# Mutations in a nanobody designed against a Bacteroidota cupin protein

The target is a quercetin dioxygenase-like cupin family protein from Bacteroidota.

Target sequence: MKQSKEFLLHKEIAVETVGNGVTRQIFGYNSQILLAKITFEKGSIGDVHQHPHVQTSYIESGKFEVMINNSKQILEKGDGFFVPGDTDHGVVCLEAGVIIDTFTPAREDFLK

Starting nanobody (VHH), numbered sequentially along the chain: DVQLVESGGGLVQPGGSLRLSCAASGRTSRIWIMGWFRQAPGKAREFVVAILKSGITFDAVSLEGRFTISRDNAKNTVYLQINSLRPEDTAVYYCASQGRGGYGSIDSEEAYDYWGQGTLVTVSS

All structures and effects on binding described here are computed predictions, not measurements.

## 1. I56R and G101R

Together, I56R in CDR2 and G101R in CDR3 give a poorer predicted binder. Arg56 still packs against target Ile74 and Leu94, although it brings a charge to these hydrophobic residues. Gly101 forms a backbone hydrogen bond with target Val48, whereas Arg101 only grazes Asp47 and Val48. Either change could be responsible, and the starting design remains the parent sequence.

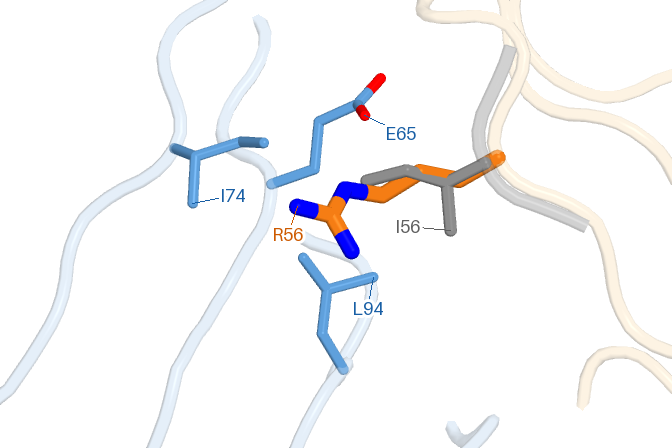
I56R near target Glu65, Ile74 and Leu94, with the old side chain in gray, the new one in orange and target residues in blue. Here and below, any dashes link polar atoms that lie close in one sampled model; the discussion ignores those that don't recur across predictions.

## 2. W32I

W32I in CDR1 is predicted to boost binding and enters the parent sequence. Trp32 lies across target Val48, Glu65, Met67 and Gly90 to Val92, and hydrogen-bonds to Glu65. The smaller isoleucine reaches only Val48 and Met67. However, binder Arg30 now packs against Val48, Lys53 meets Met67, and Gln98 gains a hydrogen bond to target Asp47, so better seating of other residues may outweigh the lost ring.

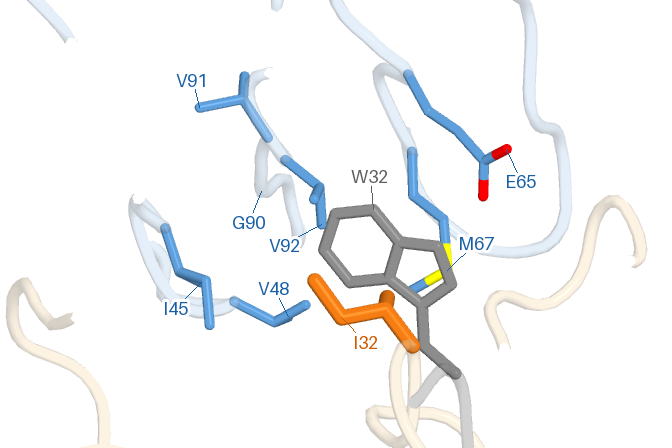
W32I with target Val48, Glu65, Met67 and Gly90 to Val92.

## 3. G101N

With G101N, the nanobody is expected to be a weaker binder, and the mutation is dropped. Both residues make a backbone hydrogen bond to target Asp47, so the local contacts do not explain the result. Farther along CDR3, Ser108 and Glu110 lose their hydrogen bonds to target Asn20. Glycine permits backbone angles that other residues disfavor, and replacing it may shift the loop.

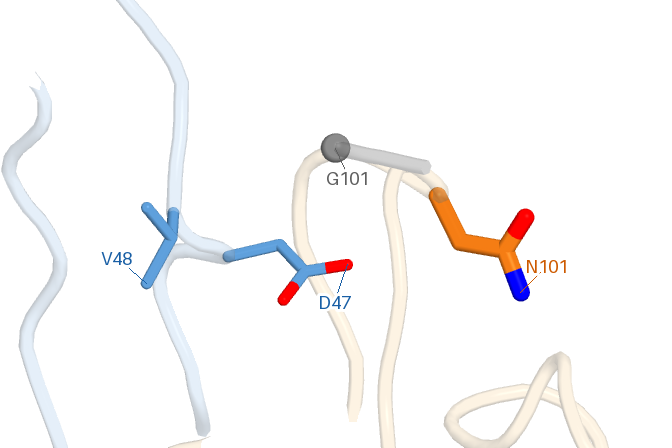
G101N beside target Asp47 and Val48.

## 4. K53W and S105K

The pair K53W and S105K brings a predicted gain, and both are carried forward. In CDR2, Trp53 keeps the lysine's packing against target Lys72 but not Met67, and removes a positive charge beside Lys72. In CDR3, Ser105 touches only target Asn20, whereas the longer Lys105 also packs against Gly43 and Ser44 and forms a salt bridge with Glu41. Binder Gly101 regains its backbone bond to Val48. The salt bridge is a plausible contributor, but neither mutation is tested alone.

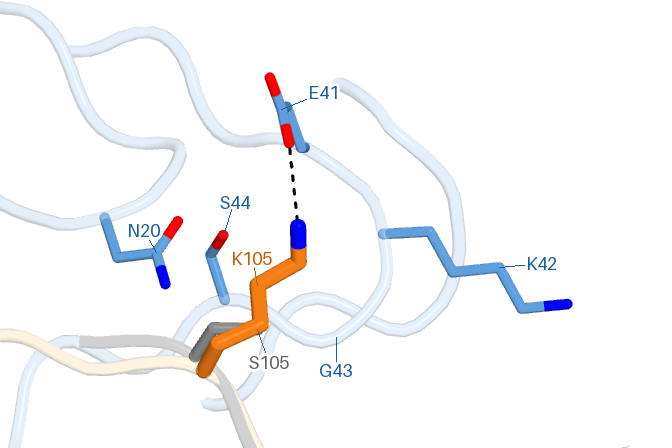
S105K with target Asn20 and Glu41 to Ser44.

## 5. S29T and G99K

S29T and G99K are predicted to diminish binding sharply, and neither is kept. Ser29 in CDR1 only brushes the target around Asn70, and Thr29 makes no lasting contact. In CDR3, Lys99 loses the glycine's backbone hydrogen bond to target Asp47 and forms no salt bridge in its place. Binder Gly101 also loses its bond to Asp47, and Lys105 stops packing against target Gly43 and Ser44, suggesting a disturbed CDR3.

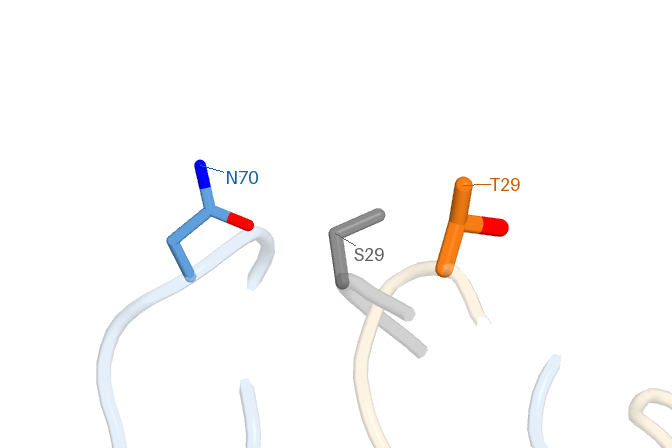
S29T near target Asn70.

## 6. W53Q and E110N

Predicted binding is essentially unchanged by W53Q and E110N, so the parent sequence stands. Gln53 packs against target Lys72 as the tryptophan does, while Asn110 gives up the glutamate's hydrogen bond to target Asn20. CDR2 gains some hydrophobic packing, and binder Ser54 and Gly101 each lose a backbone bond. Unless opposing effects cancel, neither the ring at 53 nor the acid at 110 seems essential.

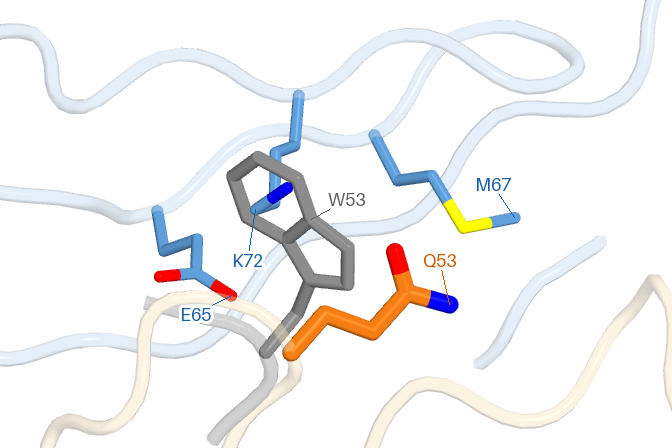
W53Q with target Glu65, Met67 and Lys72.

## 7. I32W

Restoring tryptophan with I32W gives a poorer predicted binder, and Ile32 stays. The ring again covers target Gly90 to Val92 and hydrogen-bonds to Glu65, and it also reaches Lys72. Binder Arg100 gains a salt bridge with target Asp88, but Arg30 loses its packing against Val48 and Asp88, and Ser54 its backbone bond to Glu65. In this background, the broader contact appears to come at the expense of other residues.

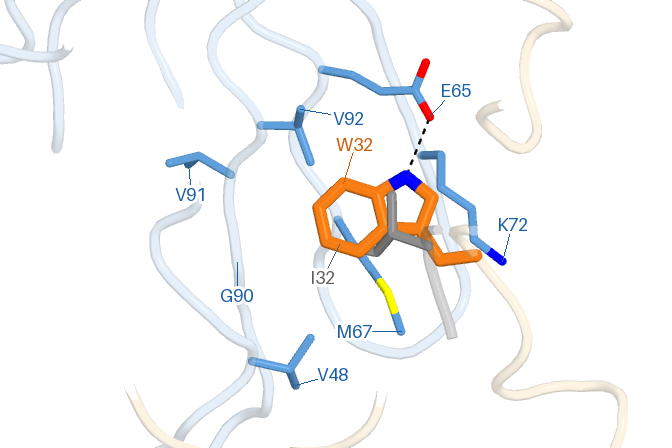
I32W with target Val48, Glu65, Met67, Lys72 and Gly90 to Val92.

## 8. G101L and D113Q

A large predicted loss follows G101L and D113Q, both in CDR3, and they are discarded. Leu101 keeps a backbone hydrogen bond to target Asp47 but loses the one to Val48. Gln113 removes a negative charge near Asp47, which should relieve repulsion, yet binder Gln98 and Gly99 both lose their bonds to that aspartate. The result fits a preference for glycine at 101, although D113Q may contribute.

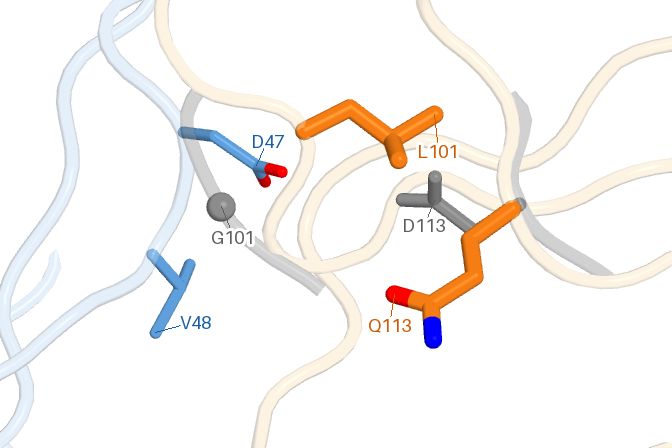
G101L and D113Q with target Asp47 and Val48.

## 9. G99V

The G99V variant is predicted to bind much more weakly and is not retained. Like lysine in round 5, valine loses the backbone hydrogen bond to target Asp47. Binder Gln98 also loses its bond to Asp47, and Arg30 no longer packs against target Val48 or Asp88. This single mutation shows that position 99 matters, probably because the loop needs glycine's small size or flexibility to approach Asp47.

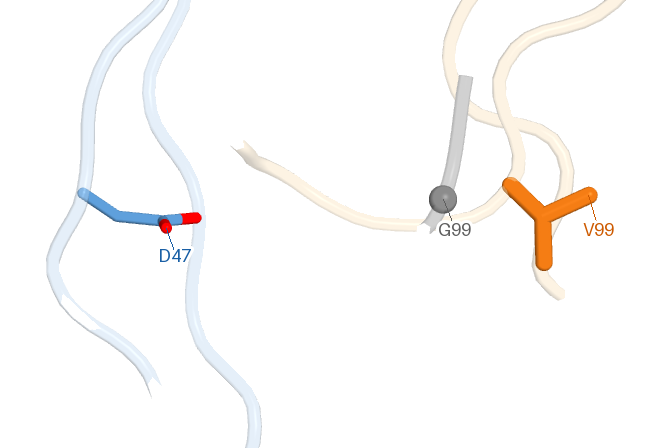
G99V near target Asp47.

## 10. L52V and Y103N

Combining L52V and Y103N is predicted to diminish binding, leaving the parent sequence unchanged. In CDR2, Val52 stays against target Glu65 but trades Val92 for Leu94. In CDR3, the Tyr103 ring packs against target Val18, Gly19, Val22 and Gly46, whereas the short, polar asparagine makes only glancing contacts. Uncovering this nonpolar patch is a likely cost, though it cannot be separated from L52V.

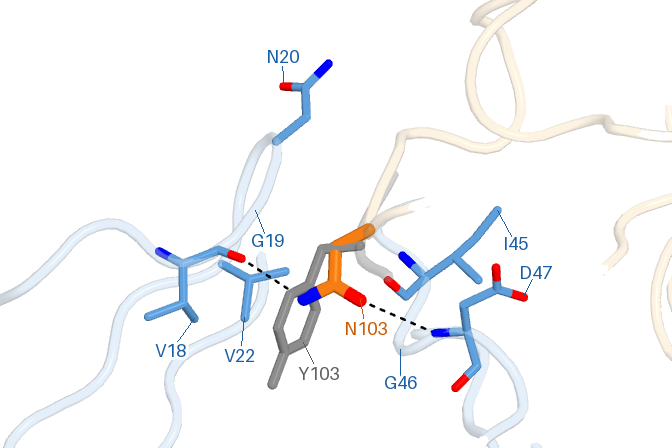
Y103N with target Val18 to Asn20, Val22 and Ile45 to Asp47.

## 11. Q98H and G102S

Q98H with G102S yields a far poorer predicted binder, and both are set aside. In the parent sequence, Gln98 hydrogen-bonds to target Asp47, and Gly102 pairs with the backbone of the same residue. His98 instead packs against target Ile45, and Ser102 is barely in contact. A new salt bridge between binder Arg100 and target Asp88 apparently cannot offset the loosened hold on Asp47.

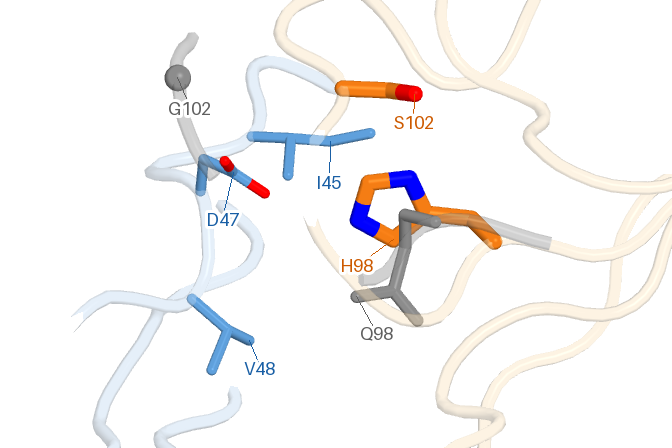
Q98H and G102S with target Ile45, Asp47 and Val48.

## 12. R30G and W53A

With R30G and W53A, the design is expected to be a weaker binder, so neither is adopted. Arg30 packs against target Val48 and forms a salt bridge with Asp88, while Gly30 offers only a backbone hydrogen bond to Asn70. Ala53 still touches target Lys72 and adds a backbone bond to Glu65. Binder Gln98 and Gly99 lose their bonds to Asp47, hinting that trimming these side chains also affects how CDR3 sits.

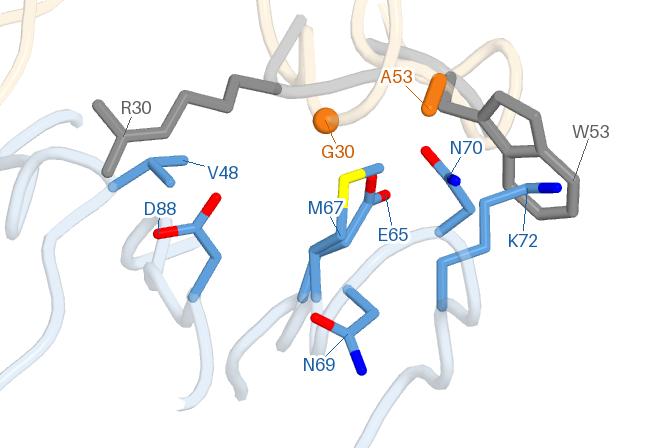
R30G and W53A with target Val48, Glu65, Met67, Asn70, Lys72 and Asp88.

## 13. L52R and W53D

L52R and W53D cause a large predicted loss and are not carried forward. Leu52 packs against target Glu65 and Val92, and Trp53 against Lys72. Although the new charges look complementary to Glu65 and Lys72, the variant cannot be placed reliably on the target, so its contacts are unknown. Burying charge beside the hydrophobic Val92 is one possible cause.

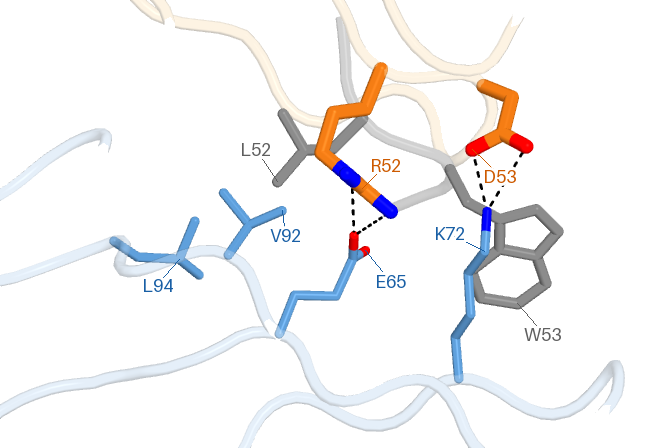
L52R and W53D with target Glu65, Lys72, Val92 and Leu94.

## 14. F58K and I106L

The nanobody carrying F58K and I106L is predicted to bind far more weakly, and the parent sequence is retained. Phe58 in CDR2 rests on target Lys42, Gly43 and Leu94, but Lys58 finds no stable partner. Leu106 in CDR3 preserves the isoleucine's backbone bond to target Gly43 and its packing against Gly43 and Ile45. The contacts thus point toward position 58, where a positive charge near Lys42 replaces an aromatic ring.

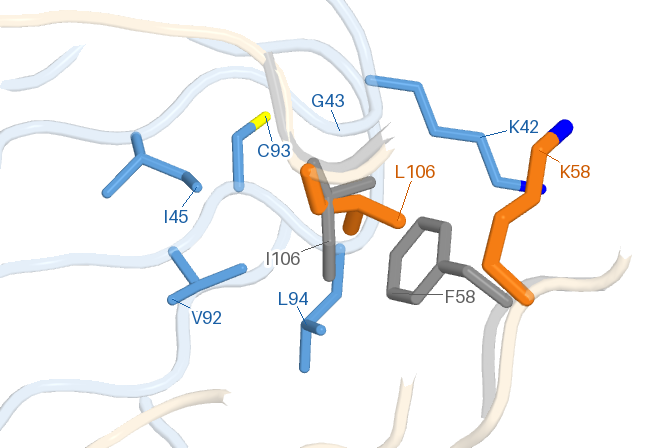
F58K and I106L with target Lys42, Gly43, Ile45, Val92 and Leu94.

## 15. R30K and G104I

R30K and G104I produce a much poorer predicted binder and are both dropped. Lys30 keeps the salt bridge with target Asp88, but moves from Val48 to Met67 and hydrogen-bonds to Asn69. Ile104 keeps the glycine's backbone bond to target Ile45. Meanwhile, binder Ile32 leaves Val48, and Gln98 and Gly99 lose contacts with Asp47. A bulky, branched residue at 104 may crowd the loop, though the shift at 30 could also matter.

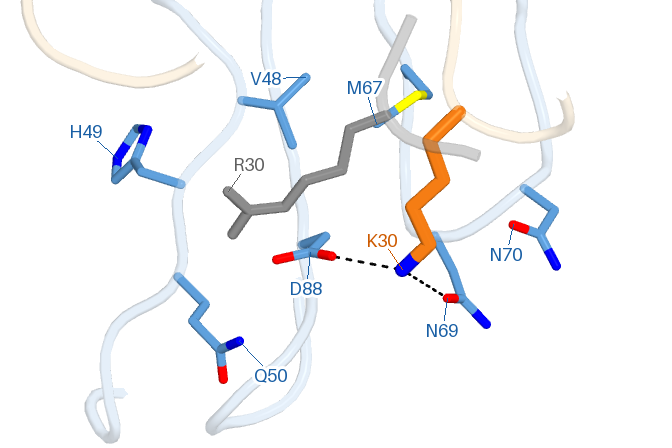
R30K with target Val48, Met67, Asn69 and Asp88.

## 16. S54N and R100G

A steep predicted loss accompanies S54N and R100G, and neither is kept. Asn54 in CDR2 still hydrogen-bonds to target Glu65 but lacks the serine's additional backbone bond. Gly100 retains the arginine's backbone bond to target Asp47, while neighboring Gly101 loses its bond to Val48. These modest changes do not fully explain so large an effect.

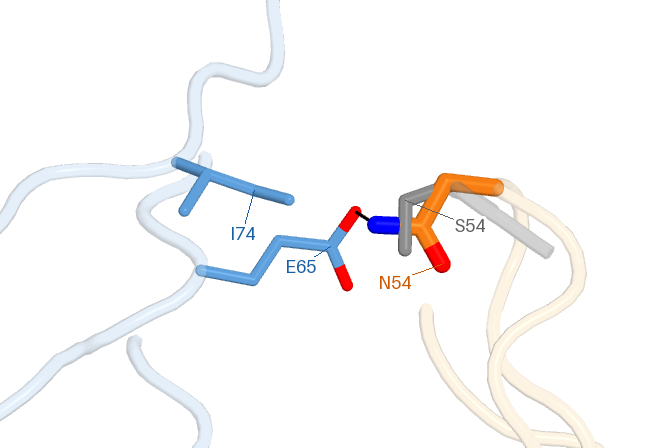
S54N with target Glu65 and Ile74.

## 17. I32W and G104S

I32W together with G104S is predicted to bind more tightly, and the variant becomes the parent sequence. Trp32 makes the same contacts as in round 7, again with a loss of Arg30 packing. Ser104 keeps the backbone bond to target Ile45 and adds a hydrogen bond to Asp47, which its small hydroxyl side chain is well suited to make. Binder Ile31 also gains a backbone bond to target Lys72. Because I32W alone is a predicted loss on the same parent sequence, G104S makes the difference here, although its effect without Trp32 is untested.

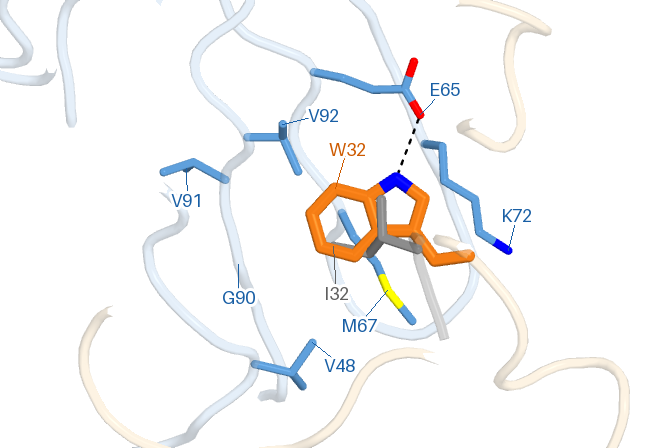
I32W with target Val48, Glu65, Met67, Lys72 and Gly90 to Val92.

## 18. F58E

F58E is predicted to diminish binding greatly, so Phe58 stays. The phenyl ring covers target Lys42, Gly43, Val92 and Leu94, whereas glutamate scarcely reaches Lys42 despite their opposite charges. Binder Gly102 also loses a backbone hydrogen bond to target Asp47. Together with round 14, this suggests that the site needs a large nonpolar group rather than a charge of either sign.

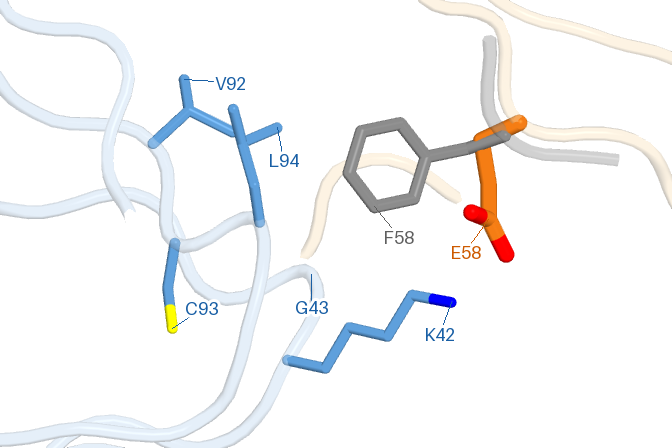
F58E with target Lys42, Gly43 and Val92 to Leu94.

## The final design and what the target favors

The best design comes from round 17 and is expected to be a much stronger binder than the start, with a confidently modelled interface. It carries K53W, G104S and S105K, while position 32 has returned to tryptophan.

Final sequence: DVQLVESGGGLVQPGGSLRLSCAASGRTSRIWIMGWFRQAPGKAREFVVAILWSGITFDAVSLEGRFTISRDNAKNTVYLQINSLRPEDTAVYYCASQGRGGYSKIDSEEAYDYWGQGTLVTVSS

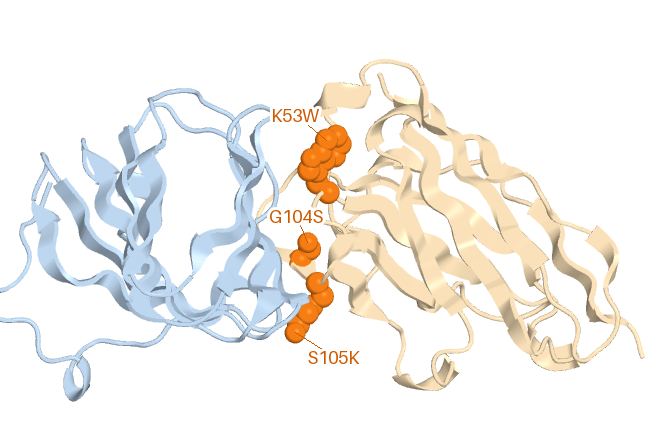
The final complex, with the target in pale blue, the binder in pale orange and side chains that differ from the start as orange spheres.

The predictions favor a CDR3 that lies closely along target Gly43 to Val48, held by backbone hydrogen bonds from binder positions 101, 102, 104 and 106. Target Asp47 is central, as lost bonds to it repeatedly accompany predicted losses. Glycine is preferred at binder positions 99 and 101, and possibly 102, while a small hydrogen-bonding serine suits 104 alongside Trp32. At the edges, Lys105 and Arg100 complement target Glu41 and Asp88, though their individual contributions are not isolated.

Nonpolar packing supplies much of the rest. The clearest case is binder Phe58 on target Val92 and Leu94, with less direct support for Tyr103 on Val18 and Val22 and for Leu52 on Val92. Position 32 takes a hydrophobic residue against target Val48 and Met67, with the best size depending on CDR3. Binder Ser54 provides a hydrogen bond to target Glu65, and position 53 appears more tolerant. The predictions argue against adding side chains to the glycines at 99 and 101, placing bulk at 104, or replacing the hydrophobic CDR2 contacts with charged residues, even when an opposite charge lies nearby.